User: I have a nanobody design against a ParE-like toxin from a type II ParDE toxin-antitoxin system of Paenibacillus.

The target, possibly one domain of the protein: MTNNRYTVLWSSHARVSLAHMQTFKVDPMNVFRRSKSILSSEPDNKAYGISDFPGFSFNGYAWTLVGNVVIVYKVDAAMHNVYVDACYFANSGNAHHIFWGIDPDEE

The starting binder: EVQLVESGGGLVQPGGSLRLSCAASGFTSRSYQDSWVRQAPGKGLEWIGRINAAGFTNYNPSLESLVTISRDNSKNTLYLQMNSLRAEDTATYYCARLVAEIIPGGVRLYFYWGQGTTVTVSS

The two are predicted to dock like this:
Amino acid sequence: MTNNRYTVLWSSHARVSLAHMQTFKVDPMNVFRRSKSILSSEPDNKAYGISDFPGFSFNGYAWTLVGNVVIVYKVDAAMHNVYVDACYFANSGNAHHIFWGIDPDEE
Amino acid sequence: EVQLVESGGGLVQPGGSLRLSCAASGFTSRSYQDSWVRQAPGKGLEWIGRINAAGFTNYNPSLESLVTISRDNSKNTLYLQMNSLRAEDTATYYCARLVAEIIPGGVRLYFYWGQGTTVTVSS
């Protein structure tokens, strides 16, 4: 039986953005690895929302939260790929643990 | 002028069922996720579950067999169905909405919740 596992592919732009988040004490490798684990199965279910912001280049993309990092991604179901094309630091309190609850490692 | 208003709480017998409602108004963004959370007297907040903008749900594993979250987009209303209620389910129940805004240098997260509706399970 074929599992529905997706290949999670981070763009160069998104990887650079993630690396810069070390200034916020984000561990980039931890976020990178967790994003691959989280989004490799049922990536549409993992979304918190769909981006719909004025002037935003990634409108129509899904987004989710891994720690304090918003992951902006698009699902290609035909190719079984998830493309992570942007990420952003989000300063959030304990309320984020309450909202997203899908995979609560340390959040 | 965004607003979330819970309703449907009250007194219920053990073993009973109850459906709570959460009416949302004033929101213009489709970039959000909704959740139900409860707080029993003298306890901390307990996450019940969430539903994303596309309708996918996830639940607290300890409550998964007892609760169902749904949404009626035509009424802009979120629901929490609870079954087989017990005294420990006595709590104030809140709905909450997480909305993200892209800003220079990052993301600003906005969360909204209502004043809650109280459920008392008692014989």
């Amino acid at each position: 039986m074929t599992n529905n596992r997706y290949t999670v592919l981070w763009s160069s732009h998104a990887r650079v953005s993630l690396a810069h988040m070390q200034t916020f004490k984000v561990d980039p490798m931890n976020v990178f690895r967790r994003s691959k684990s989280i989004l490799s199965s049922e990536p549409d279910n993992k979304a918190y929302g769909i981006s719909d912001f004025p002037g935003f280049s990634f409108n129509g993309y899904a987004w989710t939260l891994v720690g304090n990092v918003v992951i902006v991604y698009k699902v290609d179901a035909a190719m079984h790929n998830v493309y992570v094309d942007a990420c952003y630091f989000a300063n959030s309190g304990n309320a984020h643990h309450i909202f997203w609850g899908i995979d609560p490692d340390e959040e | 002028e965004v607003q979330l208003v819970e309703s449907g709480g009250g007194l219920v017998q053990p073993g009973g069922s109850l459906r709570l409602s959460c009416a949302a108004s004033g929101f213009t963004s489709r970039s959000y996720q909704d959740s139900w959370v409860r707080q029993a007297p003298g306890k901390g907040l307990e996450w019940i579950g969430r539903i994303n903008a596309a309708g996918f749900t996830n639940y607290n594993p300890s409550l998964e067999s007892l609760v169902t979250i749904s949404r009626d987009n035509s009424k802009n209303t979120l629901y929490l169905q609870m079954n087989s209620l017990r005294a420990e389910d006595t709590a104030t129940y809140y709905c909450a909405r997480l909305v993200a805004e892209i800003i220079p240098g990052g993301v600003r997260l906005y969360f909204y919740w209502g004043q809650g509706t109280t459920v008392t399970v008692s014989s």

How does it sit on the toxin?

Advisor: The prediction finds no reliable placement for it, so its contacts are unknown. All structures and binding effects discussed here are computed, not measured. Numbering runs sequentially along each chain and follows no antibody scheme.

User: What does S31D/L98Y do in the first trial?

Advisor: It replaces the binder's Ser31 in CDR1 and Leu98 in CDR3, neither with known partners. The pair comes out behind the start in the prediction and is dropped. The added charge or the larger ring could be responsible, but the variant's placement is also too uncertain to say.

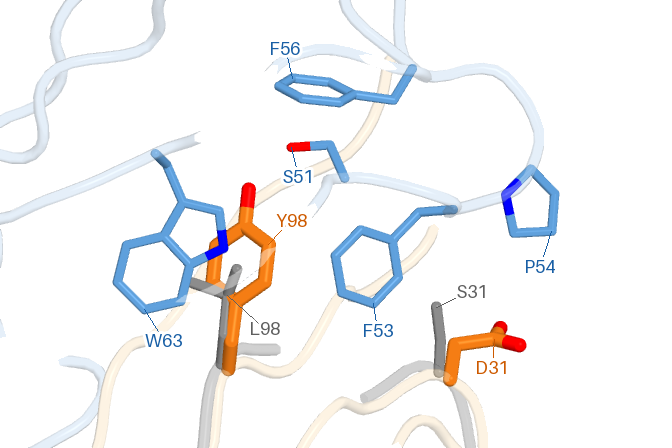
S31D/L98Y near target Phe53, Phe56 and Trp63, with the old binder laid onto the new pose, old side chains gray, new ones orange and target residues blue. Only one of the repeated predictions is pictured each time, with dashes for its possible hydrogen bonds; the text goes by what most predictions agree on, which may be fewer bonds.

User: What about Y32W/L98F?

Advisor: This enlarges Tyr32 in CDR1 along with Leu98, both without defined contacts. Predicted affinity is about the same, and the start remains the best design so far. The extra aromatic bulk does not settle the binder into place.

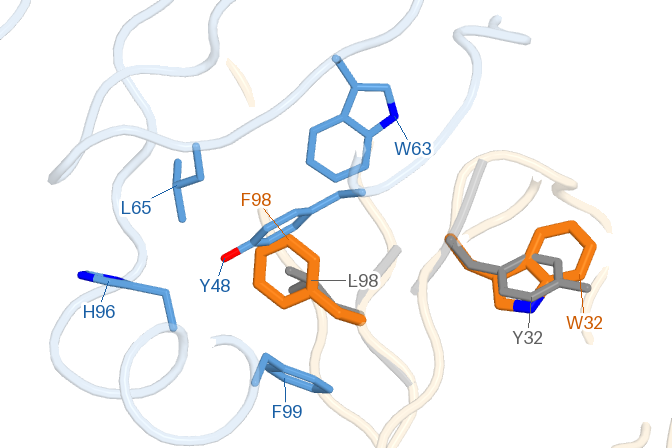
Y32W/L98F with target Tyr48, Trp63, Leu65, His96 and Phe99.

User: And L98I alone?

Advisor: Leu98 becomes its isomer, which branches closer to the backbone. The variant ranks level with the start and is not kept. Size and hydrophobicity hardly change, and the binding geometry stays unresolved.

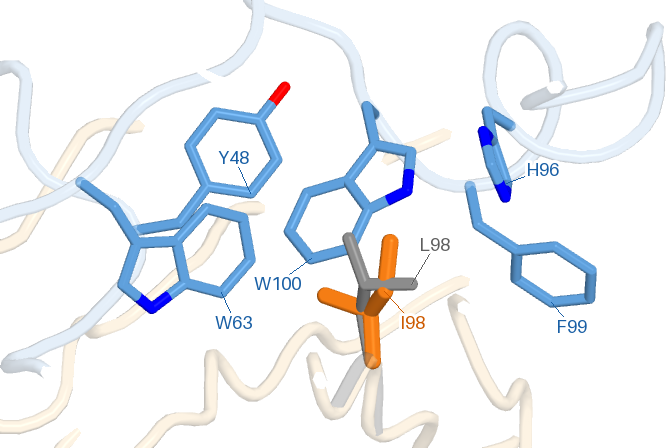
L98I with target Tyr48, Trp63, Phe99 and Trp100.

User: How does R97L/I102V fare?

Advisor: These CDR3 mutations remove the charge of Arg97 and trim a carbon from Ile102, whose partners are unknown. The predicted effect is neutral, so neither is retained. There is still no dependable interface to interpret.

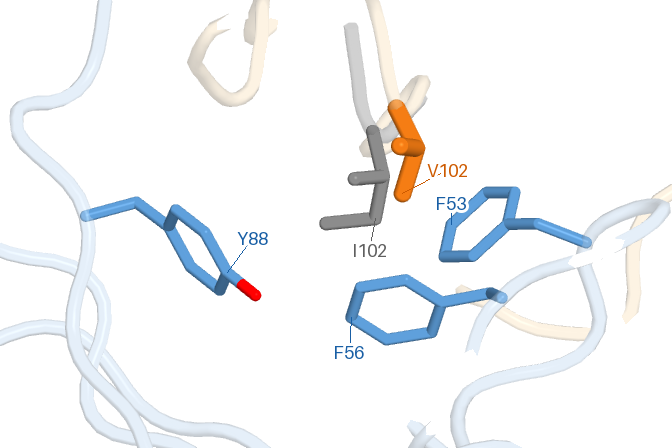
I102V with target Phe53, Phe56 and Tyr88.

User: What happens with Q33D/V107Y?

Advisor: Gln33 in CDR1 becomes acidic and Val107 in CDR3 aromatic, with no established contacts for either beforehand. Together they are predicted to weaken binding, so the start stands. Burying a charge or fitting in a large ring can be costly, but no trustworthy structure shows whether either applies.

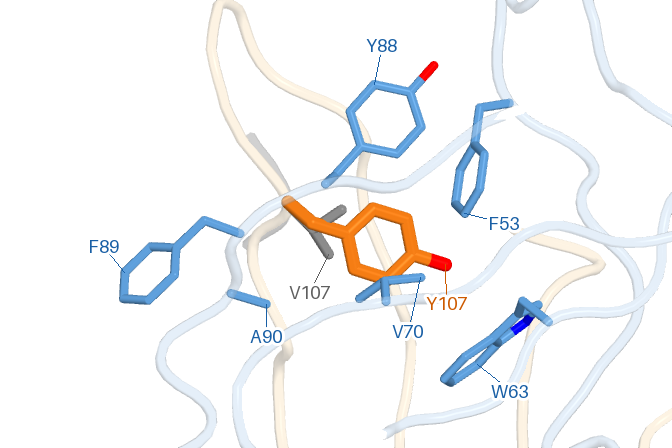
V107Y with target Phe53, Trp63, Val70 and Tyr88.

User: And L109H/F111M?

Advisor: Leu109 and Phe111 are hydrophobic CDR3 residues of uncertain role in the start. Their replacement ranks worse and is discarded. Losing nonpolar surface may matter, although the variant has no reliable contacts to support that guess.

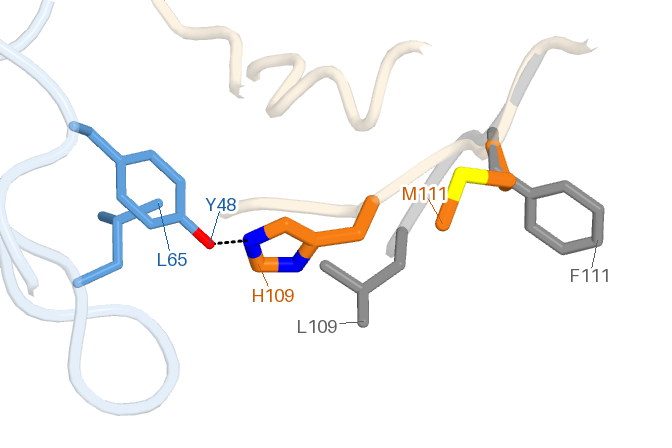
L109H/F111M with target Tyr48 and Leu65, the old binder laid onto the new pose.

User: What does S31R/Y32W give?

Advisor: It enlarges the CDR1 neighbours Ser31 and Tyr32, which have no assigned partners. Predicted affinity is lower than for the start, and the pair is dropped. Both pairs that put a charge at position 31 fall behind, which casts suspicion on charge there, but neither isolates it or yields a clear pose.

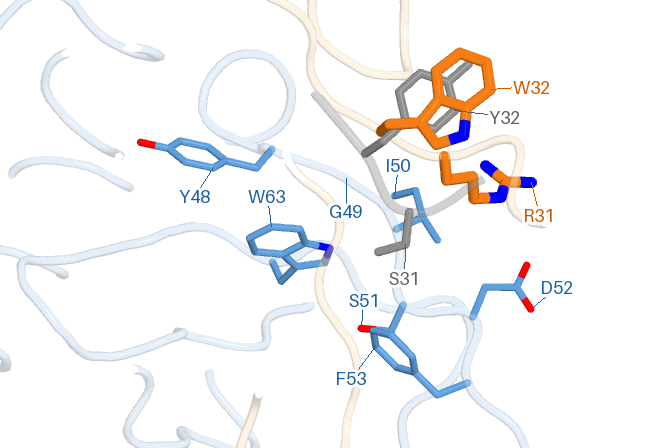
S31R/Y32W with target Tyr48 through Phe53, and Trp63.

User: What about R97Q?

Advisor: Arg97, its contacts undetermined, gives way to a shorter, uncharged polar residue. The ranking is essentially unchanged, and the start is kept. As with leucine here, losing the charge seems to matter little in this poorly placed binder.

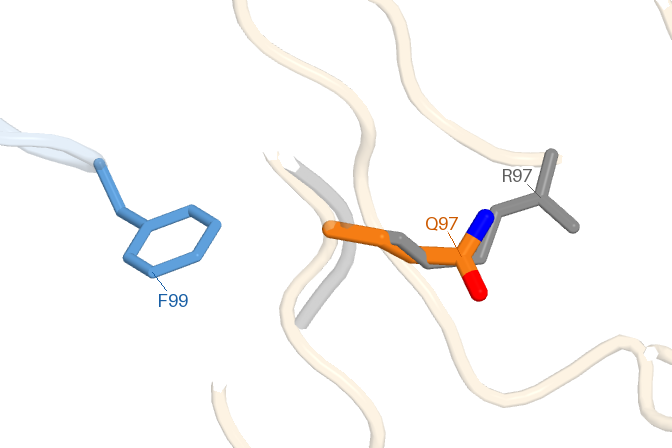
R97Q with target Phe99.

User: And R30M/F111R?

Advisor: This removes a positive charge at Arg30 in CDR1 and adds one in place of Phe111, neither having known contacts. The pair comes out even in the prediction and is set aside. With the pose unresolved, two small effects cannot be told from two that cancel.

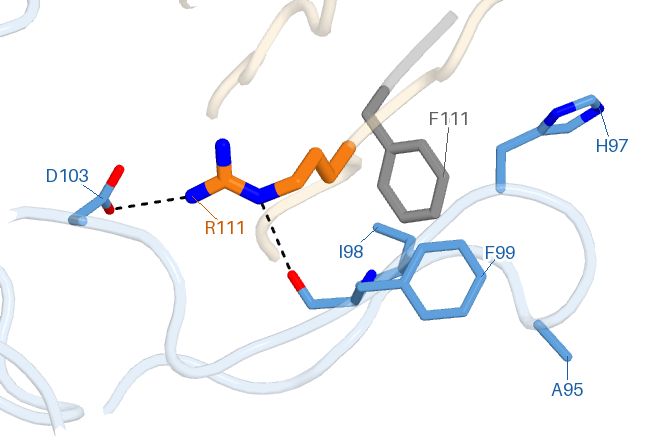
F111R with target His97, Ile98, Phe99 and Asp103.

User: How does F56Y/I102L compare?

Advisor: The binder's Phe56 in CDR2 gains a hydroxyl and Ile102 changes its branching, both from uncertain surroundings. Predicted affinity stays near that of the start, and neither mutation goes forward. These conservative changes leave the placement in doubt.

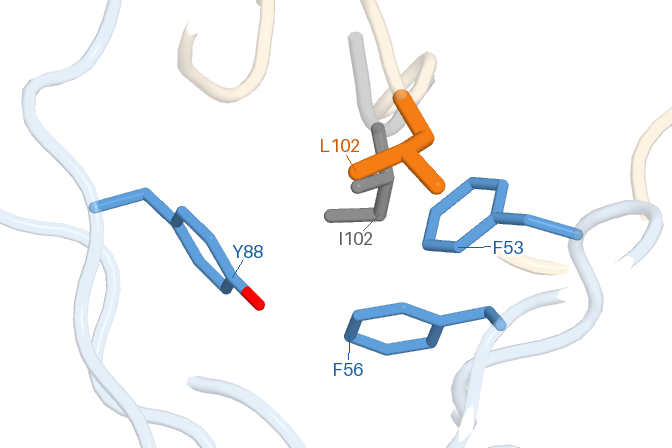
I102L with target Phe53, Phe56 and Tyr88.

User: What does Y32F do?

Advisor: It strips the hydroxyl from Tyr32, which has no identified partner. No real change in binding is predicted, so tyrosine stays. The hydroxyl appears dispensable, though there is no firm structure to show why.

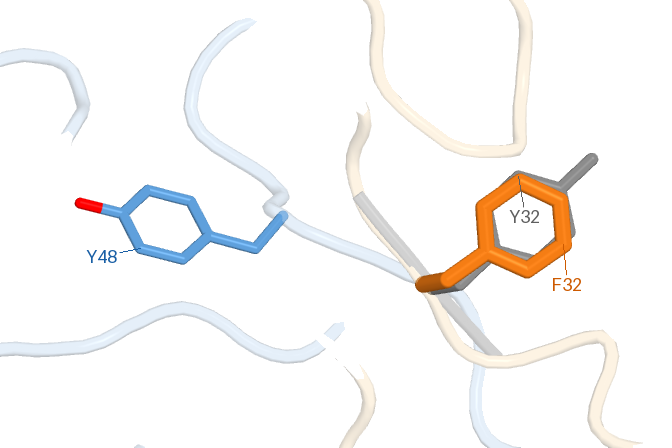
Y32F with target Tyr48.

User: And Y32K/T57L?

Advisor: Tyr32 trades its ring for a charged chain, and Thr57 in CDR2 becomes hydrophobic. Their original contacts are unknown. The variant ranks alongside the start and is not adopted. It too lacks a settled pose, and position 32 shows no clear preference.

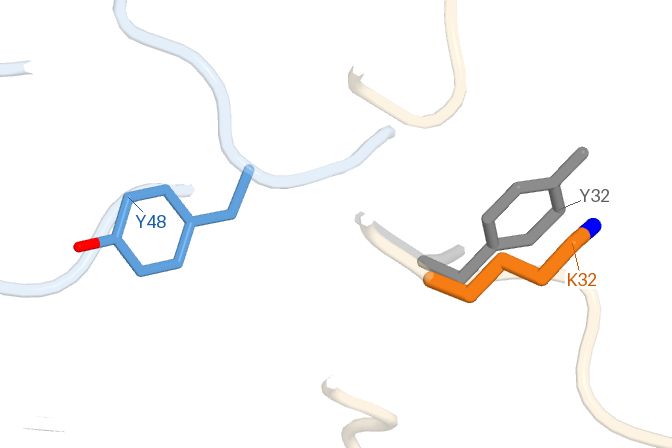
Y32K with target Tyr48.

User: What happens with Q33I/R97A?

Advisor: Polar Gln33 and charged Arg97, neither with defined contacts, both become nonpolar. The pair comes out far ahead in the prediction and becomes the best design so far.

The binder now has a credible pose, yet Ile33 makes no consistent target contact and Ala97 only grazes the target's Phe99. Direct contacts therefore do not explain the gain. The mutations may help the loops adopt a shape that fits, and this trial cannot divide the credit.

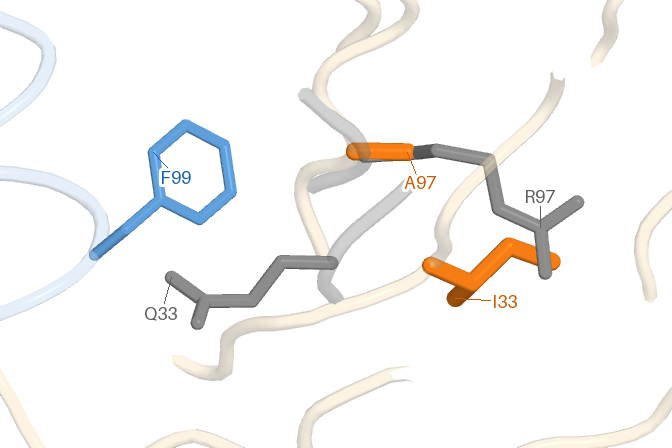
Q33I/R97A with target Phe99, the old binder laid onto the new pose.

User: What does I102F do on that background?

Advisor: The binder's Ile102 rests against the target's Phe53 and Phe56. Phenylalanine is predicted to strengthen binding and is carried forward.

Phe102 keeps both partners and also reaches the target's Ser51, Trp63, Val70, Val72 and Tyr88. The broad ring probably fills this aromatic, hydrophobic pocket more completely. That seems to outweigh some nearby losses: the binder's Ala100 leaves target Phe53, and its Val107 loses a backbone hydrogen bond with target Phe89 and contact with Ala90.

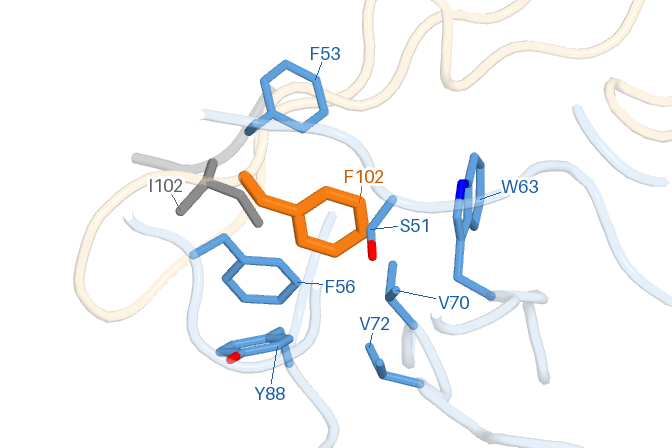
I102F with target Phe53, Phe56, Trp63, Val70, Val72 and Tyr88.

User: How about R50V/N58Q?

Advisor: Both lie in CDR2. Arg50 hydrogen-bonds to the backbone and side chain of the target's Asn45 and lies against its Phe99 and Trp100, while Asn58 just brushes Asn45. The predicted effect is strongly negative, so both original residues stay.

Val50 makes only glancing contact with target Tyr48, as does Gln58 with Ile38, Tyr48 and Leu65. The rest of the loop also loses hold: binder Asn52 and Phe56 part from target Asp44, and binder Ala53 from Gly49. Valine has neither arginine's reach nor its hydrogen-bond donors, so a lost anchor is a plausible cause, although N58Q may contribute.

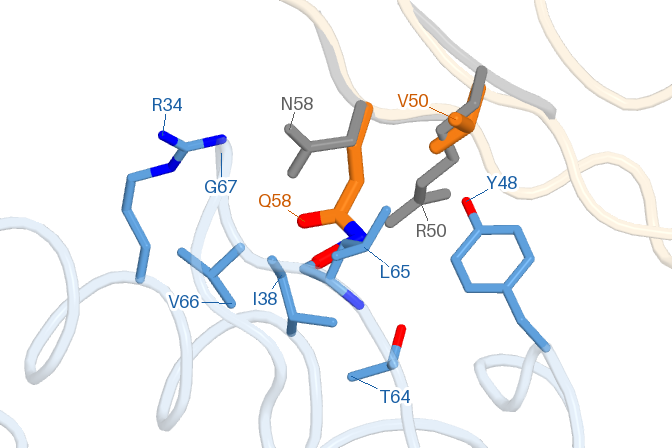
R50V/N58Q with target Ile38, Tyr48 and Leu65, the old binder laid onto the new pose.

User: And A54L/A97R?

Advisor: Ala54 in CDR2 has no persistent target contact, and Ala97, which reverts to arginine, lightly touches target Phe99. Predicted affinity is higher than for the best design so far, and both mutations are kept.

Leu54 lies against the target's Asp44 and Ile50. Beside it, binder Asn52 gains contact with target Ala47 and Tyr48, and binder Ala53 forms a backbone hydrogen bond with Tyr48, though Phe102 loses touch with target Val72. Arg97 still only skims Phe99. This suggests that leucine seats CDR2 more snugly, but the trial does not separate the two mutations.

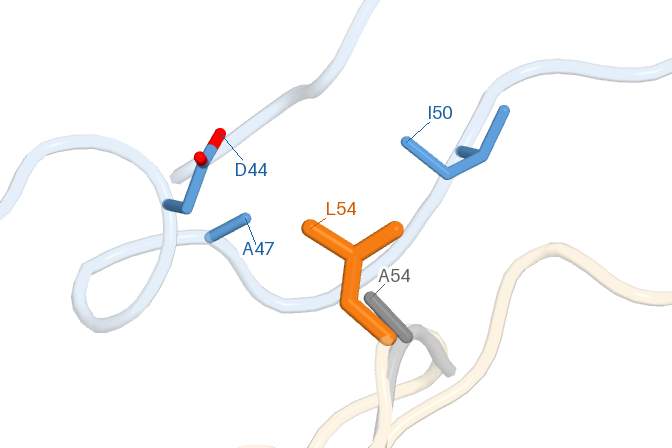
A54L with target Asp44, Ala47 and Ile50.

User: Which design ranks best overall?

Advisor: The one carrying Q33I/A54L/I102F: EVQLVESGGGLVQPGGSLRLSCAASGFTSRSYIDSWVRQAPGKGLEWIGRINALGFTNYNPSLESLVTISRDNSKNTLYLQMNSLRAEDTATYYCARLVAEFIPGGVRLYFYWGQGTTVTVSS

It ranks far better than the start, and its interface is predicted with confidence. Since Arg97 is back, alanine there is not essential, which points indirectly to Ile33 in the earlier large gain. In this complex Ile33 does contact the target, at Tyr48 and Phe99.

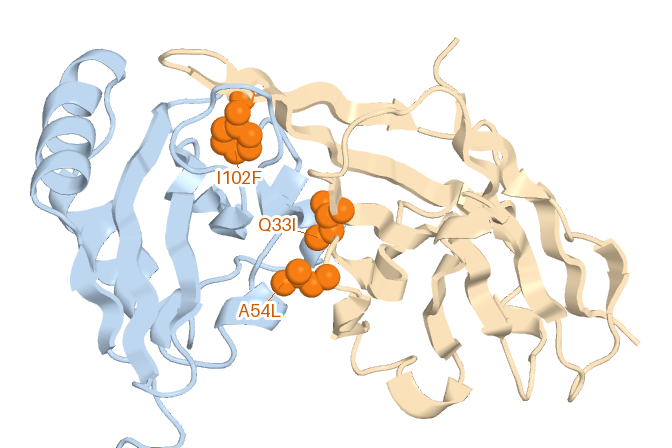
The whole final complex, with the target pale blue, the binder pale orange and the side chains that differ from the start as orange spheres.

User: What does this target want from a binder?

Advisor: The predictions favor hydrophobic cover for two patches, with a hydrogen-bonded edge. The first patch is the pocket lined by the target's Phe53, Phe56, Trp63, Val70 and Tyr88. It prefers phenylalanine to isoleucine at binder position 102, with nonpolar Ala100, Val107 and Leu109 nearby.

The second centres on the target's helical Ile98, Phe99 and Trp100, together with Tyr48. The binder covers it with aliphatic Ile33 and Leu98, aromatic Phe111, and the framework's Trp47 and Trp113. Its Ser35 and Trp47 also hydrogen-bond to the backbone of target Ile98.

Along the edge, from target Asp44 to Ile50, the predictions favor hydrogen bonds from binder Ser31, Arg50, Asn52 and the Ala53 backbone, flanked by hydrophobic Leu54 and Phe56.

They argue against shortening Arg50 to valine, putting a charge at 31 or aspartate at 33, placing tyrosine at 98 or 107, and swapping Leu109 and Phe111 for histidine and methionine. Each warning rests on paired mutations, and all but the first come from binders of uncertain placement.